Student: A tyrosine sits among three aspartates in one loop of our target, a phosphotyrosine protein phosphatase I domain-containing protein. We start with an antibody Fv against it.

Target: MRNFLFVCSQNKLRSPTAEQIFADVEGIEVSSAGTNHDAENPLTDELVDWADTIFVMERAHRNKVQRHFRRSLNGKRIVCLEIPDDYDFMQPELVALLKARMARHLPVAPPVG

Antibody: VH: QVQLKQSDAELVKPGASVKISCKASGYTFTEYAIHWVKQKPEQGLDWIGYILLLNDEIKYNEKFKDKVTLTADKSSSTASMHLNSLTSEDSAVYFCKRHSPRGGYWGQGTTLTVSS VL: DILMTQSHKFMSTSVGDRVSITCKASQDVKNLLAWYQQKPGRSPKVLIYSATSRATGVPDRFTGSGSGTDFTLTISNVQSEDLTDYFCQQSLGGLFTFGVGTKLELK

A model of the two together, with the target as the first chain:
Amino acid sequence: MRNFLFVCSQNKLRSPTAEQIFADVEGIEVSSAGTNHDAENPLTDELVDWADTIFVMERAHRNKVQRHFRRSLNGKRIVCLEIPDDYDFMQPELVALLKARMARHLPVAPPVG
Amino acid sequence: QVQLKQSDAELVKPGASVKISCKASGYTFTEYAIHWVKQKPEQGLDWIGYILLLNDEIKYNEKFKDKVTLTADKSSSTASMHLNSLTSEDSAVYFCKRHSPRGGYWGQGTTLTVSS
Amino acid sequence: DILMTQSHKFMSTSVGDRVSITCKASQDVKNLLAWYQQKPGRSPKVLIYSATSRATGVPDRFTGSGSGTDFTLTISNVQSEDLTDYFCQQSLGGLFTFGVGTKLELK
């Protein structure tokens, strides 16, 4: 079981989309948060501690997480998906990008025998 | 600079078919959906559907599914909306748009008049 | 379909006034609500996105509020160029429905 945390600025569009589309993937637990203090679900030390891998949408998000949560990160892996702030929640283009950019990070399905 | 340029106004007879086109420029055409929206005079807007070449996805609002066919051509960066069996209820301004949370980009609109 | 209701098709106001235009969704659309301004013969122009965020270049006098099902566009210090049409749009799941619009007129 791996804990994946998706992070953008406001936690309204990109990171909640990722949380929703990967919610039922076997082998992972998902959550999402925002780097801004007024985000829908602001990032906390508890969420950082909970995560095994943190997926941020932009380099600026990675920088904020590294700067503000240095102690809780404790060397945890942060992956930048490079998804710009150009998509609405569940926008088809965003869903397609998230699926493509997350494919190598998801658990491999058992071979169909 | 993103632009969506639509074809000229159309005056057509009931029962005919028409194609309204939307030429995109200033971005990679296949990476964003083109949505279509209908606006009747002094009425609200109706979402028709979208076409997204990135994953070959076409989605229709159910109320337009039998009226409209959406196509797109990568080589000309042009999305097209085909309306069949035209009636006076199809008289409207039709917009193409590329959606984004910040409102996105809209074509200038194409006026369709269906008149006997 | 998610129905978007704007209760007033017309509203009268004076330059310098404060007006509020309301939009109600038939089900929870979260914060996926945009407000558009449309002038005659023109394409719609976004004012507010994600219920409360002002689009680039939109004056401070335009503010959006609400979430879930009840949304409000407030125009403070109405200007003559603001006397036009306003409508809301929900975008839950990449599908759109629109309010019928409210025309803001000079009293």

Tutor: That loop runs Asp85, Asp86, Tyr87, Asp88, and a nearby helix presents Pro92, Glu93 and Ala96. Antibody residues are marked heavy or light and numbered sequentially along each chain; the others are the target's. Every structure and binding effect here is computed, not measured.

Student: Do heavy Y32A and Y50F strengthen binding?

Tutor: No, predicted binding gets weaker. Heavy Tyr32 hydrogen-bonds to Asp86 and lies against Tyr87 and Glu93, whereas alanine only grazes Glu93. Heavy Phe50 keeps the Pro92 contact, so losing the ring and hydroxyl at heavy 32 is the likelier cost.

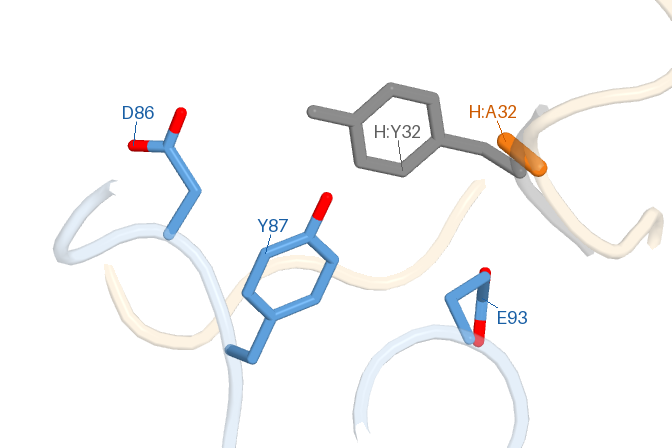
Heavy Y32A beside Asp86, Tyr87 and Glu93, with the old side chain gray, the new one orange and target residues blue. In every panel, a dashed line is a polar contact in that particular model; some don't hold up in repeat predictions, and the text doesn't count them.

Student: How does a variant with heavy Y32N and A33E plus light L32W fare?

Tutor: Far worse in the prediction, with no reliable pose. Heavy Ala33 originally nestles against Glu93, where a glutamate could be repelled. Tryptophan might also crowd light Leu32's place against Asp88 and Phe89.

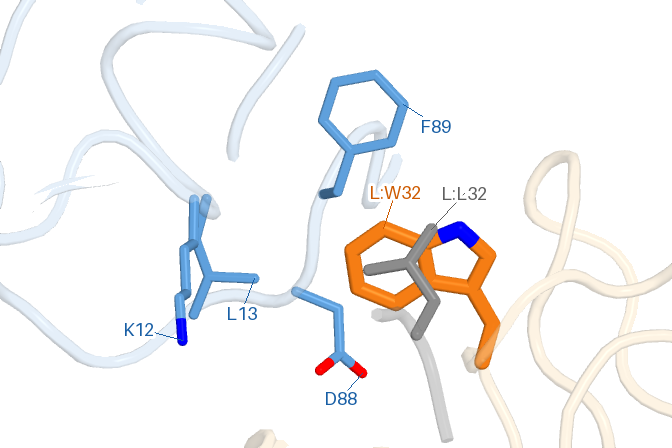
Light L32W with Lys12, Leu13, Asp88 and Phe89.

Student: Do heavy E31K, Y50R and S100V with light L32M make the antibody less effective?

Tutor: Yes, much less, as modelled. It finds no convincing placement. The original residues touch Glu93, Pro92, Asp86 and the Asp88–Phe89 pair, respectively. Adding positive charge evidently isn't enough, even against an acidic site.

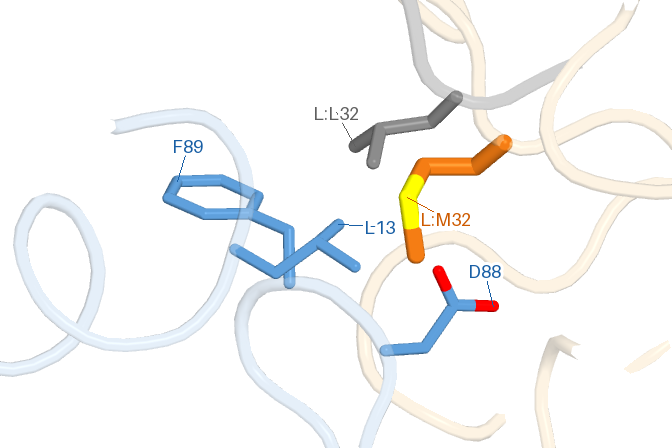
Light L32M with Leu13, Asp88 and Phe89.

Student: What happens with heavy Y50G and L54F plus light L92Y?

Tutor: Binding is expected to go down. Heavy Phe54 extends from Ala96 to Leu97 and Ala100, and light Tyr92 settles against Phe89. But heavy Gly50 lets go of Pro92, and heavy Tyr32 loses Glu93, which may outweigh those gains.

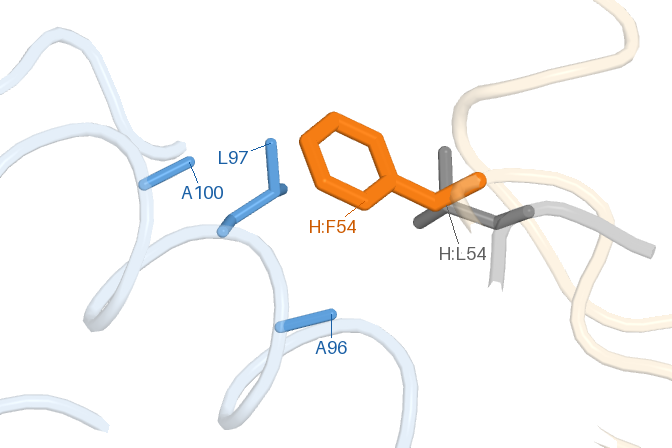
Heavy L54F with Ala96, Leu97 and Ala100.

Student: Do heavy L52K and R98H with light L32I tighten binding?

Tutor: No, predicted binding is far weaker, and the pose is uncertain. A charge replaces heavy Leu52's nonpolar contact with Pro92 and Glu93, while the shorter, mostly neutral histidine is a poor substitute in heavy Arg98's salt bridge to Asp86. Either could hurt.

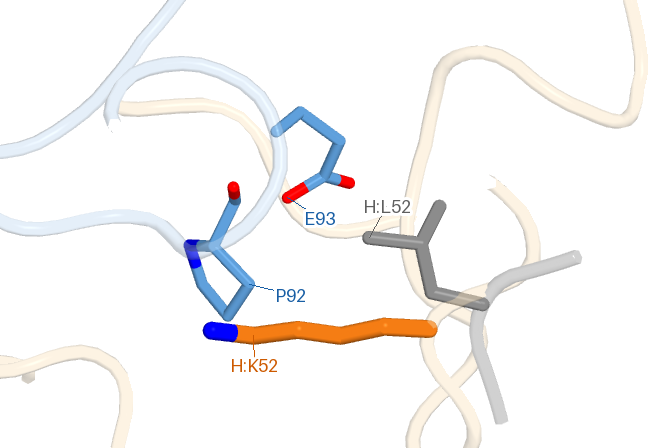
Heavy L52K laid onto the earlier pose, near Pro92 and Glu93.

Student: How do heavy L54V and light S91T compare with the best design so far?

Tutor: They are predicted to fare better, and both carry forward. Light Thr91 keeps serine's hydrogen bond to Asp88, heavy Val54 touches Ala96 more lightly, and light Gly93 gains a backbone hydrogen bond with Phe89. The branched side chains may steady their loops, but neither is tested alone.

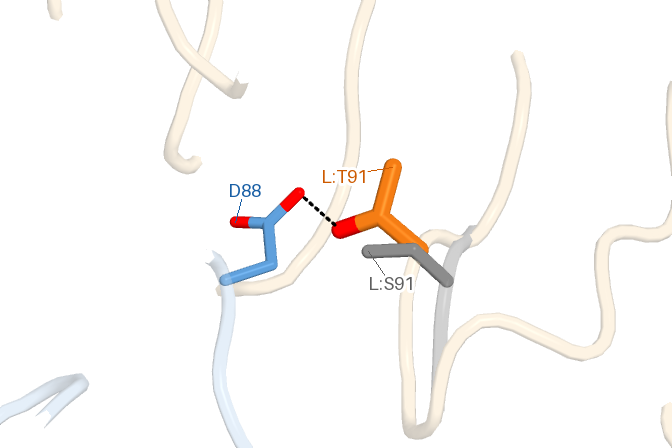
Light S91T with Asp88.

Student: Do heavy Y32W, R98T and R102L make it a poorer binder?

Tutor: Yes, far poorer, by prediction. Heavy Trp32 still meets Tyr87 and bonds to Asp86's backbone, but the arginines' salt bridges to Asp86 and Asp85 vanish. The pose shifts, heavy Glu31 comes close to the like-charged Asp86, and light Thr91 loses Asp88. The acidic loop probably needs positive partners.

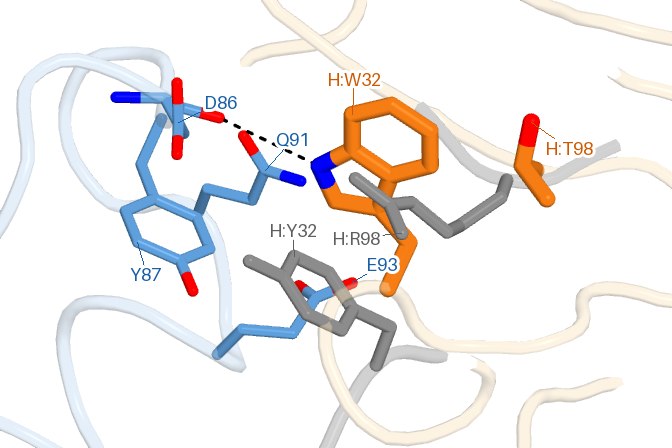
Heavy Y32W and R98T with Asp86, Tyr87, Gln91 and Glu93.

Student: What becomes of binding with heavy L52F and H99A plus light S50T and G94F?

Tutor: It likely falls steeply in the model. Heavy Phe52 keeps Pro92 and Glu93, light Thr50 reaches Lys12 and Leu13, and light Phe94 finds no steady partner. Heavy Ala99 gives up histidine's hydrogen bonds to Asp88 and Gln91, and light Thr91 also releases Asp88. Leaving that aspartate without either donor may be the problem.

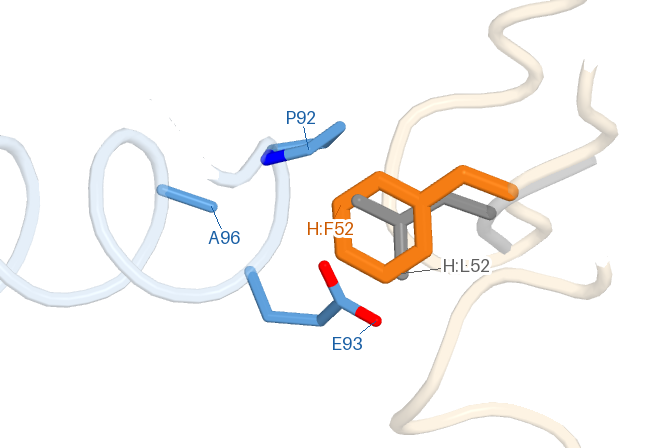
Heavy L52F with Pro92, Glu93 and Ala96.

Student: Do heavy H99R and light T91R strengthen binding?

Tutor: No, computed binding drops sharply, with no trustworthy pose. Both original residues hydrogen-bond to Asp88. Arginine suits its charge, but two long, positive side chains could crowd and repel each other there.

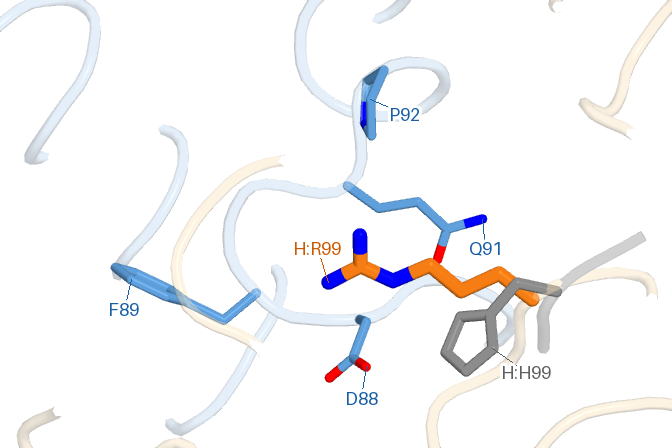
Heavy H99R with Asp88, Phe89, Gln91 and Pro92.

Student: How do heavy Y50V, P101L and R102L with light T91R fare?

Tutor: Far worse, and again the prediction cannot place the antibody with confidence. The mutations remove heavy Arg102's salt bridge to Asp85, replace the rings resting on Pro92 and on Asp86 through Asp88, and put bulk beside Asp88. Their effects can't be separated.

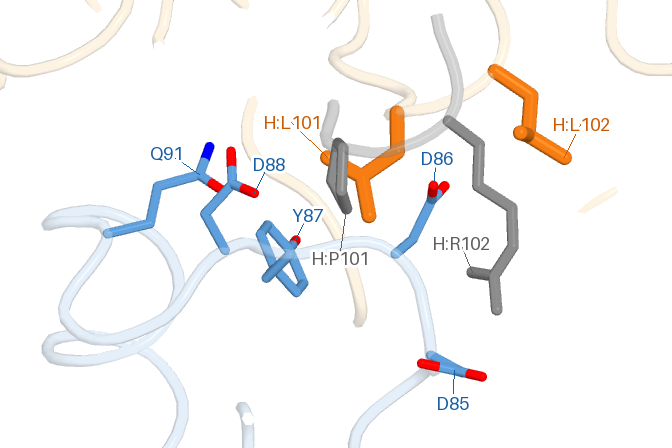
Heavy P101L and R102L with Asp85 through Asp88 and Gln91.

Student: Do heavy L52I and P101R with light G93N make it less effective?

Tutor: No, it is predicted to be more effective, and all three stay. Where proline simply rested on the loop, heavy Arg101 forms a salt bridge with Asp85, hydrogen-bonds to the backbone of Asp85, Asp86 and Tyr87, and reaches Leu13. That plausibly helps most, though this step doesn't isolate it. Heavy Ile52 adds Ala96, while light Asn93 loses the Phe89 bond. The pose shifts, bringing heavy Glu31 against Pro84, Tyr87 and Leu97 and parting heavy Arg98 from Asp86.

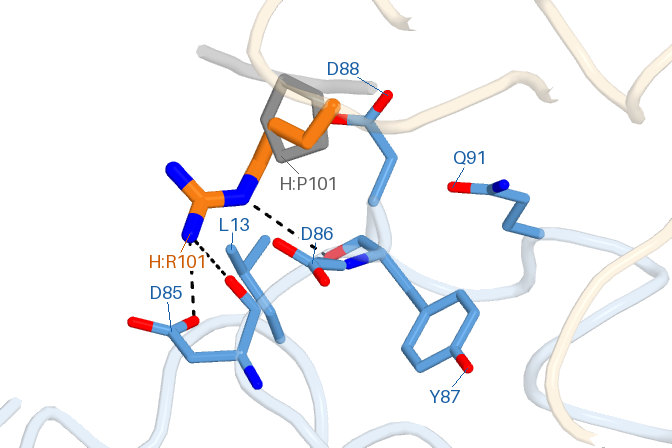
Heavy P101R with Leu13, Asp85 through Asp88 and Gln91.

Student: What happens with heavy H99P and R102T?

Tutor: Predicted binding stays about the same, so neither is kept from this step. Heavy His99 now only brushes Gln91 and Glu93, as does proline. Heavy Thr102 gives up salt bridges to Asp85 and Asp86, but heavy Arg98, Ser100 and Arg101 gain bonds to Asp86, apparently compensating.

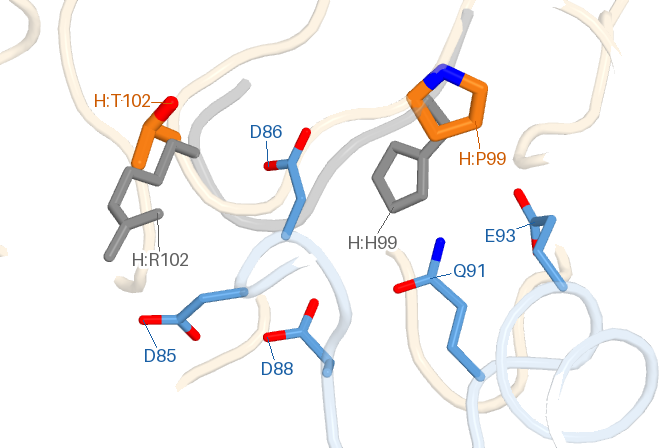
Heavy R102T and H99P with Asp85, Asp86, Asp88, Gln91 and Glu93.

Student: Do heavy H35Q, Y50E and N55R improve binding?

Tutor: No, modelled binding weakens. Heavy Arg55 reaches Pro92, but heavy Gln35 loses histidine's hydrogen bond to Glu93, and heavy Glu50 has no steady contact. Heavy Ala33 and Ile52 also stop packing against Glu93, although the alanine gains a backbone bond to it. The new acid may sit poorly near that glutamate.

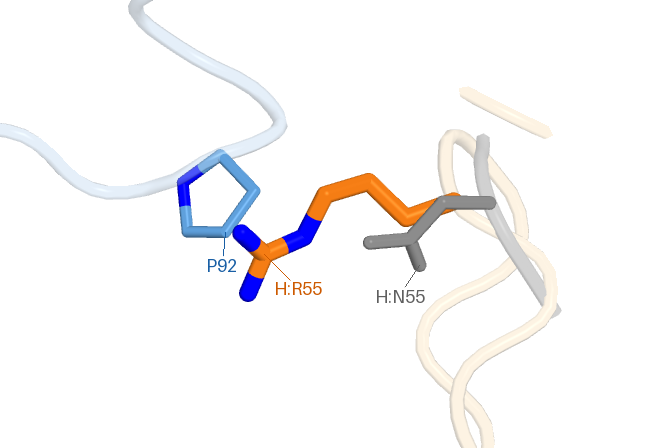
Heavy N55R near Pro92, with the old antibody laid onto the new pose.

Student: How about heavy N55D and H99P with light T91H and F96I?

Tutor: They are expected to fare better, and all four join the best design so far. Light Thr91 has lost touch with Asp88 in this pose, and the longer histidine restores the hydrogen bond. Heavy Arg98, Ser100 and Arg101 gain bonds to Asp86, as in the earlier step with heavy Pro99, so proline may shape that antibody loop favorably. Heavy Asp55 only skims Ala96, light Ile96 makes no steady contact, and heavy His35 loses Glu93.

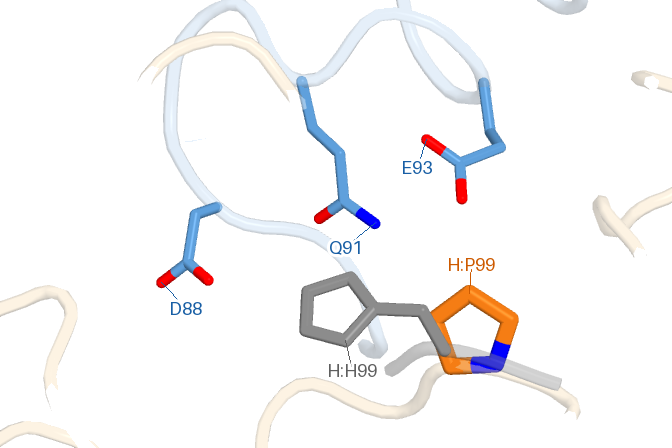
Heavy H99P with Asp88, Gln91 and Glu93.

Student: Do heavy R101I with light L32F, S50G and G94Y weaken it?

Tutor: Yes, the prediction is weaker binding. Heavy Ile101 keeps the backbone bonds to Asp86 but loses the Asp85 salt bridge, the Tyr87 hydrogen bond and Leu13. Light Phe32 still meets Asp88, light Gly50 drops a faint contact, and light Tyr94 gains Gln91 and Pro92. That extra packing seems not to replace arginine's polar network.

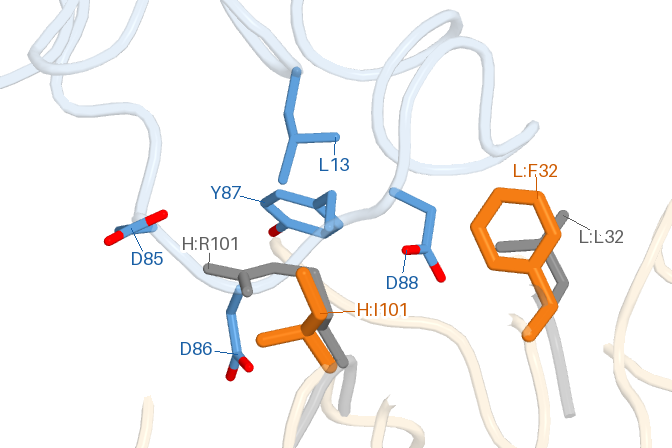
Heavy R101I and light L32F with Leu13 and Asp85 through Asp88.

Student: And what happens with heavy Y50K and P99L?

Tutor: Predicted binding goes far down, even though heavy Lys50 forms a salt bridge with Glu93. Heavy Leu99 barely reaches Gln91, heavy Ile52 leaves Pro92, and heavy Arg101 loses one backbone bond to Asp86. Removing proline may loosen the loop, but the contacts don't fully explain so large a drop.

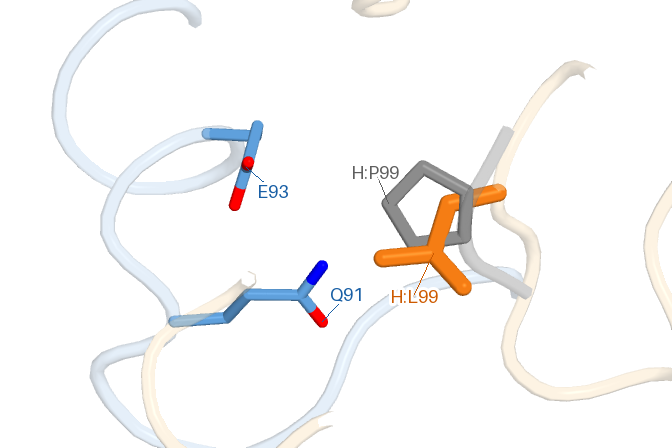
Heavy P99L with Gln91 and Glu93.

Student: Which design is best overall?

Tutor: The one carrying heavy L52I, L54V, N55D, H99P and P101R with light T91H, G93N and F96I. It is predicted to bind far better than the start, with a confidently modelled interface.

Its sequence: VH: QVQLKQSDAELVKPGASVKISCKASGYTFTEYAIHWVKQKPEQGLDWIGYIILVDDEIKYNEKFKDKVTLTADKSSSTASMHLNSLTSEDSAVYFCKRPSRRGGYWGQGTTLTVSS VL: DILMTQSHKFMSTSVGDRVSITCKASQDVKNLLAWYQQKPGRSPKVLIYSATSRATGVPDRFTGSGSGTDFTLTISNVQSEDLTDYFCQQHLNGLITFGVGTKLELK

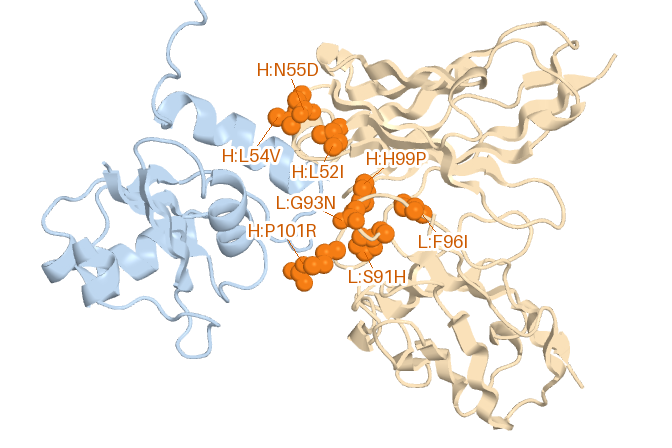
The whole final complex, with the target pale blue, the antibody pale orange and side chains that differ from the start as orange spheres.

Student: So what does this target want?

Tutor: The predictions favor well-placed positive charges and hydrogen-bond donors along the acidic loop. Heavy Arg101 and Arg102 pair with Asp85, though the latter looks replaceable once the former is present. Heavy Arg98, Tyr32 and Ser100 hold Asp86, perhaps helped by heavy Pro99, and the tyrosine ring also covers Tyr87. Asp88 takes a moderately sized donor, light His91, with light Leu32 alongside.

Against the helix, they favor compact nonpolar residues: heavy Ala33 and Ile52 at Glu93 and Pro92, and heavy Val54 at Ala96 and Leu97. Heavy Glu31 adds a salt bridge to the target's own Arg101.

They disfavor shrinking heavy Tyr32, removing heavy Arg98, putting arginine at light 91 or placing a charge at heavy 50. Those mutations always come with others, so each warning is an inference.